# A minibinder against a Paraburkholderia ANTAR domain protein

A phenylalanine at the very end of the chain marks this site on the target, an ANTAR domain-containing protein from Paraburkholderia. It sits on a short tail beside a helical surface that mixes nonpolar and charged side chains. All structures and binding outcomes here are computed predictions, not measurements.

Target sequence: MTETTVTRKSKWRSRNSKASRARERYIERLEQKQAKGRVIQQATRIVMDSRGMSEEDAYQLLRTQAMLKREQIETVAGEIVKAHETLSF

Starting binder, 64 residues: SLSPRERRRRRVARATRRAARRAKREGDPEMISAIRLTINTVLADDPDLRAEARRIVDEVMAEQ

The binder's helix 1 lies along the target's Thr86, Leu87 and Phe89. Its helix 2 crosses the surface around the target's Ile80 and leads into a loop beside the target's Arg51. Every replacement is in the binder, and each mutant is built on and compared with the best design so far.

## Helix 2 and the following loop

M31L is predicted to impair binding. Met31, early in helix 2, touches the target's Lys82 and Ala83, while leucine reaches only Lys82. The shorter side chain may cover this patch less well in the starting design, which stays in place.

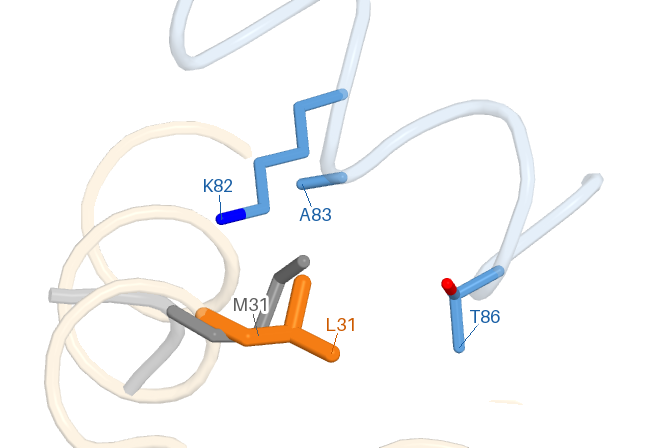
M31L beside the target's Lys82, Ala83 and Thr86, with the old side chain in gray, the new one in orange and target residues in blue. Throughout, dashed lines are the polar contacts of just the one model drawn; the text counts only contacts that most of the models share.

L37M is expected to hurt badly. Leu37 of helix 2 nestles among the target's Lys69, Val76, Glu79 and Ile80, and with methionine the model finds no reliable placement for the binder. Both residues are hydrophobic, so leucine's branched shape may be what matters.

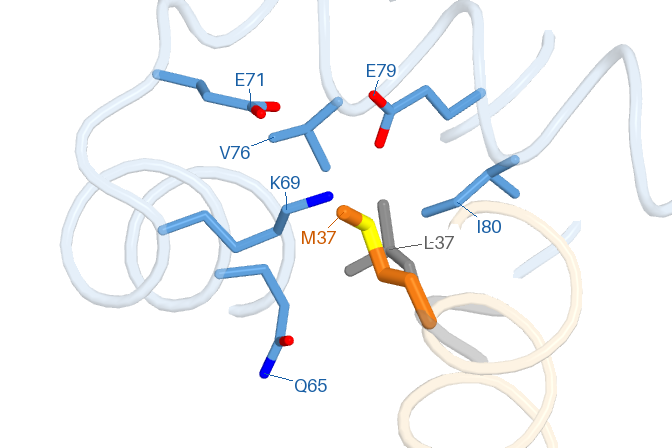
L37M among the target's Lys69, Val76, Glu79 and Ile80.

The D45R mutant is expected to be a weaker binder. Asp45, in the loop after helix 2, forms a salt bridge with the target's Arg51. Arginine puts like charges together, a plausible reason why the predicted complex becomes uncertain.

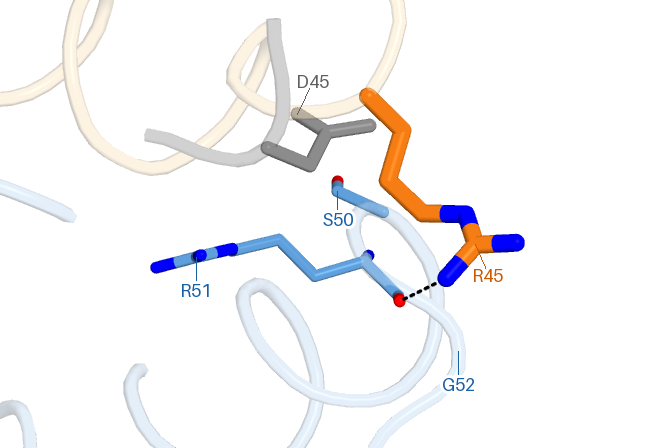
D45R near the target's Ser50, Arg51 and Gly52.

A15L/L37M is computed to be strongly unfavorable. The contacts of Ala15, in helix 1, with the target's Leu87 and of Leu37 around Ile80 give way to an ill-defined complex. L37M alone has the same effect, so this says little about A15L. The starting design remains the best design so far.

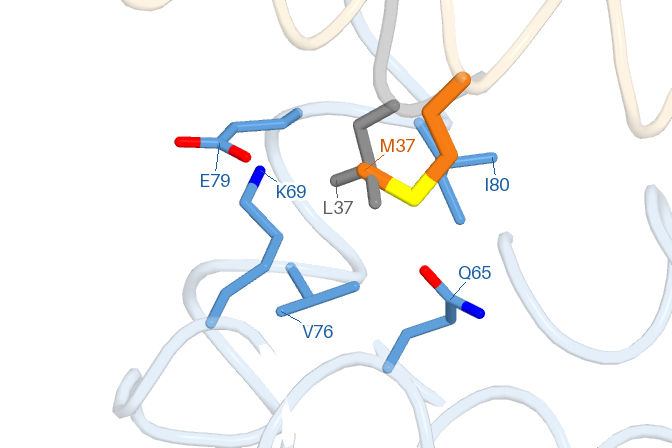
L37M, from A15L/L37M, with the target's Gln65, Lys69, Val76, Glu79 and Ile80.

## Helix 1 and the target's tail

R8E/A15L is predicted to improve binding. In helix 1, Arg8 only grazes the target's Ser50, whereas Glu8 forms a salt bridge with Arg51. Leu15 trades alanine's contact with Leu87 for light touches along the target's Leu87, Ser88 and Phe89.

Elsewhere, the binder's Arg11 gains a hydrogen bond to the Ser88 backbone, Ile39 meets Phe89 and Val42 meets Arg51, while Thr41 loses its backbone hydrogen bond to Arg51. The new charge pair is an attractive explanation, but neither replacement is tested alone. Both are carried forward.

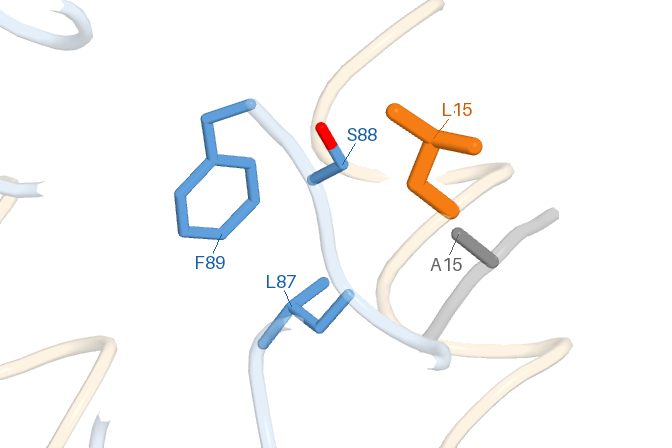
A15L, from R8E/A15L, beside the target's Leu87, Ser88 and Phe89.

R22M/E30Q is expected to make a much weaker binder. Arg22 of helix 1 rests against the target's Thr86, and Glu30 of helix 2 forms a salt bridge with its Lys82. With both charges removed, no convincing complex emerges, and either replacement could be responsible.

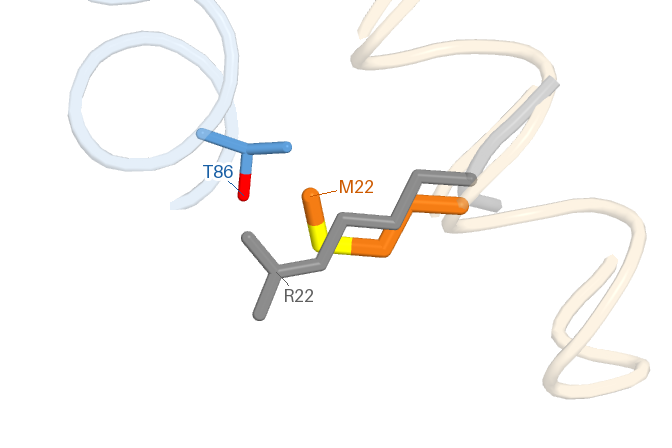
R22M, from R22M/E30Q, next to the target's Thr86.

R22Q on its own is predicted to impair binding severely. Glutamine is polar, but shorter than arginine and uncharged, and the binder's placement is again uncertain. Arginine's reach toward the target's Thr86, or its charge, may matter more than the modest contact suggests.

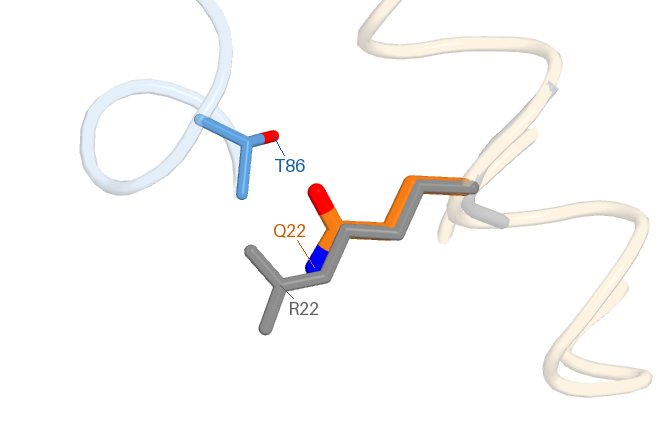
R22Q, overlaid on the earlier design's pose, near the target's Thr86.

For A19K, the computed effect is highly unfavorable. Ala19 of helix 1 sits against the target's Thr86 and Leu87, where a long, charged lysine probably lacks room. The model gives no dependable arrangement, and R8E/A15L stays the best design so far.

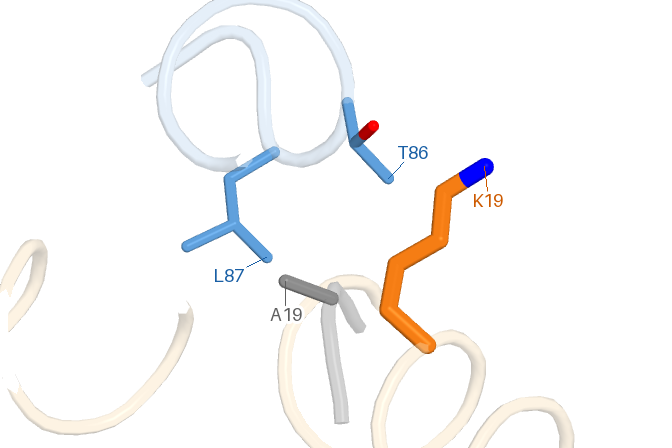
A19K facing the target's Thr86 and Leu87.

## Contacts with Lys82, Phe89 and Ile80

M31L, now added to R8E/A15L, is expected to help. As before, leucine keeps the target's Lys82 and gives up Ala83. The binder also loses the hydrogen bond from Arg11 to Ser88, and the contacts of Ile35 with Leu87 and of Leu37 with Lys69.

These losses do not explain the gain, but the reversal shows that a replacement's predicted effect can depend on the rest of the binder. R8E/A15L/M31L becomes the best design so far.

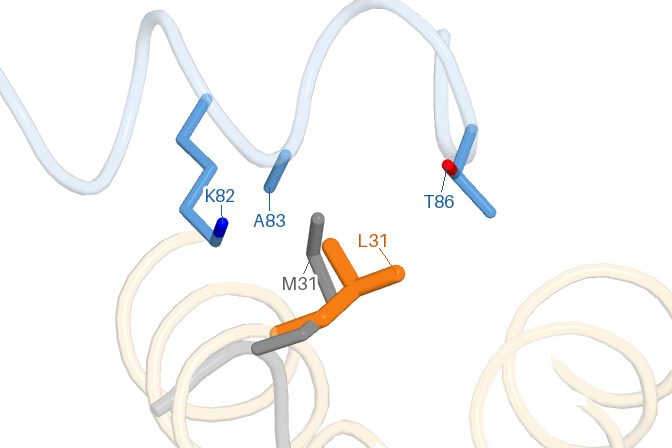
M31L with the target's Lys82, Ala83 and Thr86.

R11F is predicted to impair binding sharply. Arg11 of helix 1 now only brushes the target's Ser88 and Phe89, yet phenylalanine leaves the complex unresolved. A rigid nonpolar ring may be a poor substitute for a flexible, positive side chain near the target's chain end.

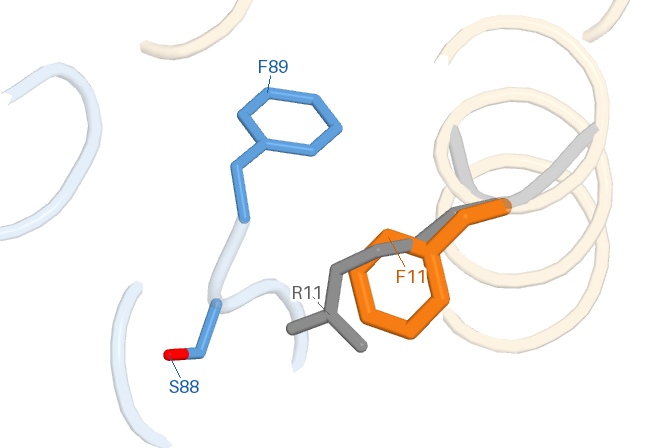
R11F, overlaid on the earlier design's pose, by the target's Ser88 and Phe89.

With L43D, the binder is expected to be far weaker. Leu43, late in helix 2, lies against the target's Arg51 and Phe89. Aspartate could in principle pair with Arg51, but no trustworthy complex is found, perhaps because the Phe89 ring loses a hydrophobic partner.

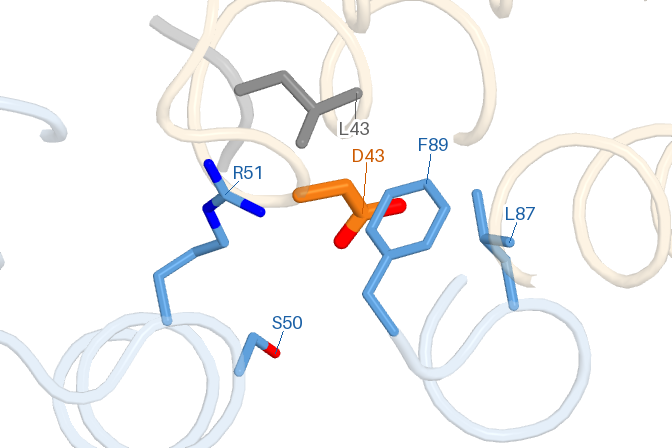
L43D, overlaid on the earlier design's pose, with the target's Ser50, Arg51, Leu87 and Phe89.

L37A is expected to hurt greatly. Here Leu37 contacts the target's Gln65, Val76, Glu79 and Ile80, a space that alanine is probably too small to fill, and the binder has no settled position. Together with L37M, this suggests that both size and shape count.

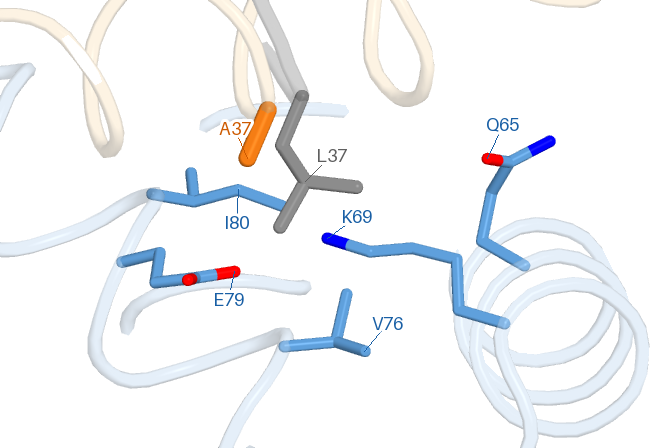
L37A among the target's Gln65, Lys69, Val76, Glu79 and Ile80.

## The surface between Arg51 and the tail

D28N/V42F is computed to be very unfavorable. Asp28, in the loop before helix 2, forms a salt bridge with the target's Lys82, whereas asparagine makes no lasting contact. In helix 2, Phe42 keeps valine's contacts with the target's Ser50, Arg51 and Phe89, and adds Ile46, Val47, Ile80 and a backbone hydrogen bond to Arg51.

Meanwhile, the binder's Glu8 and Leu43 part from Arg51, and Leu31 from Lys82. The lost salt bridges may outweigh the added packing, or the ring may displace the helix. The two replacements cannot be judged separately.

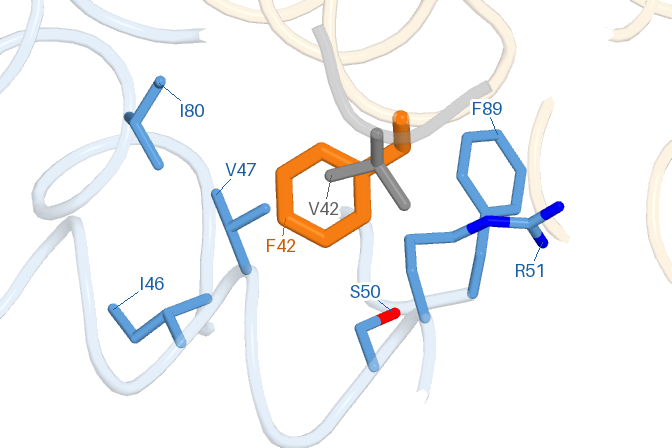
V42F, from D28N/V42F, among the target's Ile46, Val47, Ser50, Arg51, Ile80 and Phe89.

The R11Q mutant is expected to be a much weaker binder. Arginine's light contact with the target's Ser88 and Phe89 again gives way to an uncertain complex. Since polar glutamine fares like phenylalanine, arginine's length or positive charge is probably the useful feature.

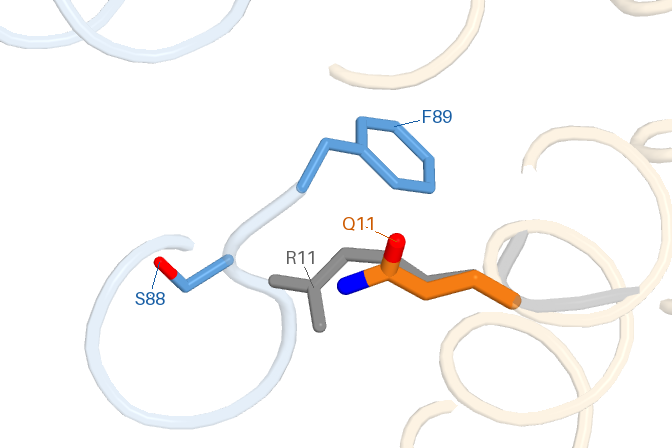
R11Q, overlaid on the earlier design's pose, by the target's Ser88 and Phe89.

L43R is predicted to impair binding considerably. Arginine still touches the target's Phe89 but loses leucine's contact with Arg51, possibly through repulsion. The binder gains a hydrogen bond from Ser33 to Lys69 and contacts from Leu37 to Lys69 and Thr38 to Ala83. It loses the Glu8 salt bridge and the contacts of Ile39 with Phe89 and Thr41 with Gln65. Neither charge appears to suit position 43.

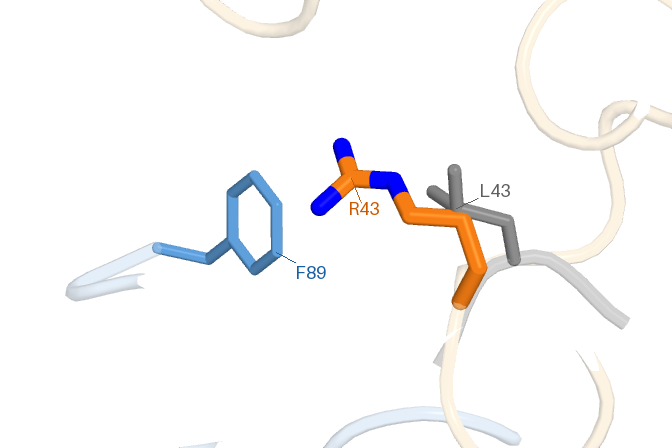
L43R beside the target's Phe89, with the old binder overlaid on the new pose.

A34F is expected to hurt substantially. Ala34 of helix 2 lies close against the target's Glu79, and phenylalanine yields no credible complex. The ring is probably too bulky for the gap between the helices. R8E/A15L/M31L remains the best design so far.

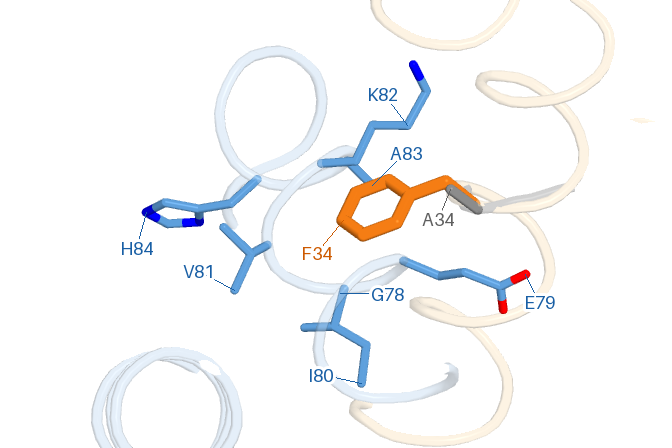
A34F, overlaid on the earlier design's pose, against the target's Gly78 to His84.

T41I is computed to be favorable. Thr41 of helix 2 touches the target's Gln65 and Ile80. Isoleucine keeps both, extends to Val47 and Leu61, and regains the backbone hydrogen bond to Arg51. It branches like threonine but is larger and has no hydroxyl, which likely suits this mostly nonpolar pocket.

Elsewhere, the binder's Arg11 recovers its hydrogen bond to Ser88, Ile35 returns to Leu87, and Leu37 exchanges Val76 and Glu79 for Lys69. The Glu8 salt bridge disappears, so the predicted gain does not need it. T41I is kept.

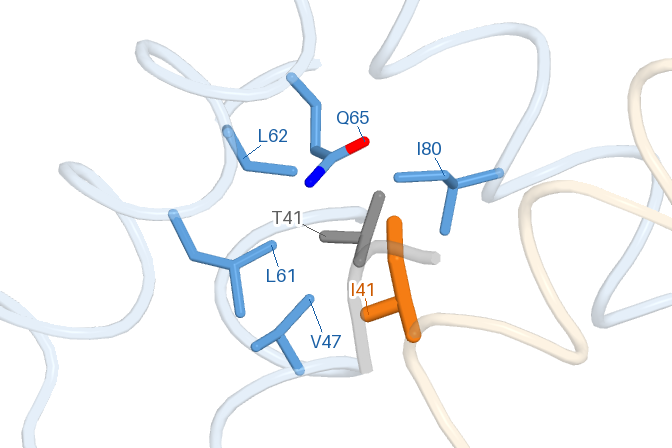
T41I among the target's Val47, Leu61, Leu62, Gln65 and Ile80.

## The whole interface

The best design overall is R8E/A15L/M31L/T41I. It has a confidently modelled interface and is expected to be a much stronger binder than the starting design.

Final sequence: SLSPRERERRRVARLTRRAARRAKREGDPELISAIRLTINIVLADDPDLRAEARRIVDEVMAEQ

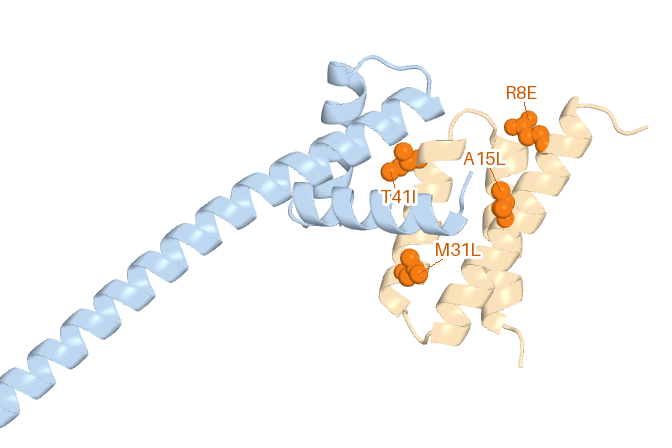
The final complex, with the target in pale blue, the binder in pale orange and side chains that differ from the start as orange spheres.

## What the target wants from a binder

The predictions favor branched hydrophobic residues along binder helix 2: Leu37 against the target's Ile80, Ile41 in the pocket by Val47 and Leu61, and Leu43 against Phe89. The binder's Val12, Leu15, Ile39 and Val42 also surround Phe89, while Ile35 and Thr38 cover Leu87. Leucine at binder position 31 is favored only in the design already carrying R8E/A15L.

Around this core, the predictions favor acidic partners for the target's basic residues. The clearest case is Asp45 opposite Arg51, while Asp28 opposite Lys82 is never tested alone. They also favor keeping the binder's Arg11 and Arg22 near the target's Ser88 and Thr86, and small alanines at binder positions 19 and 34.

The changes predicted to be unfavorable are bulk at those alanines, methionine or alanine at 37, either charge at 43, a positive charge at 45, and the neutral substitutes tried for Arg11 and Arg22.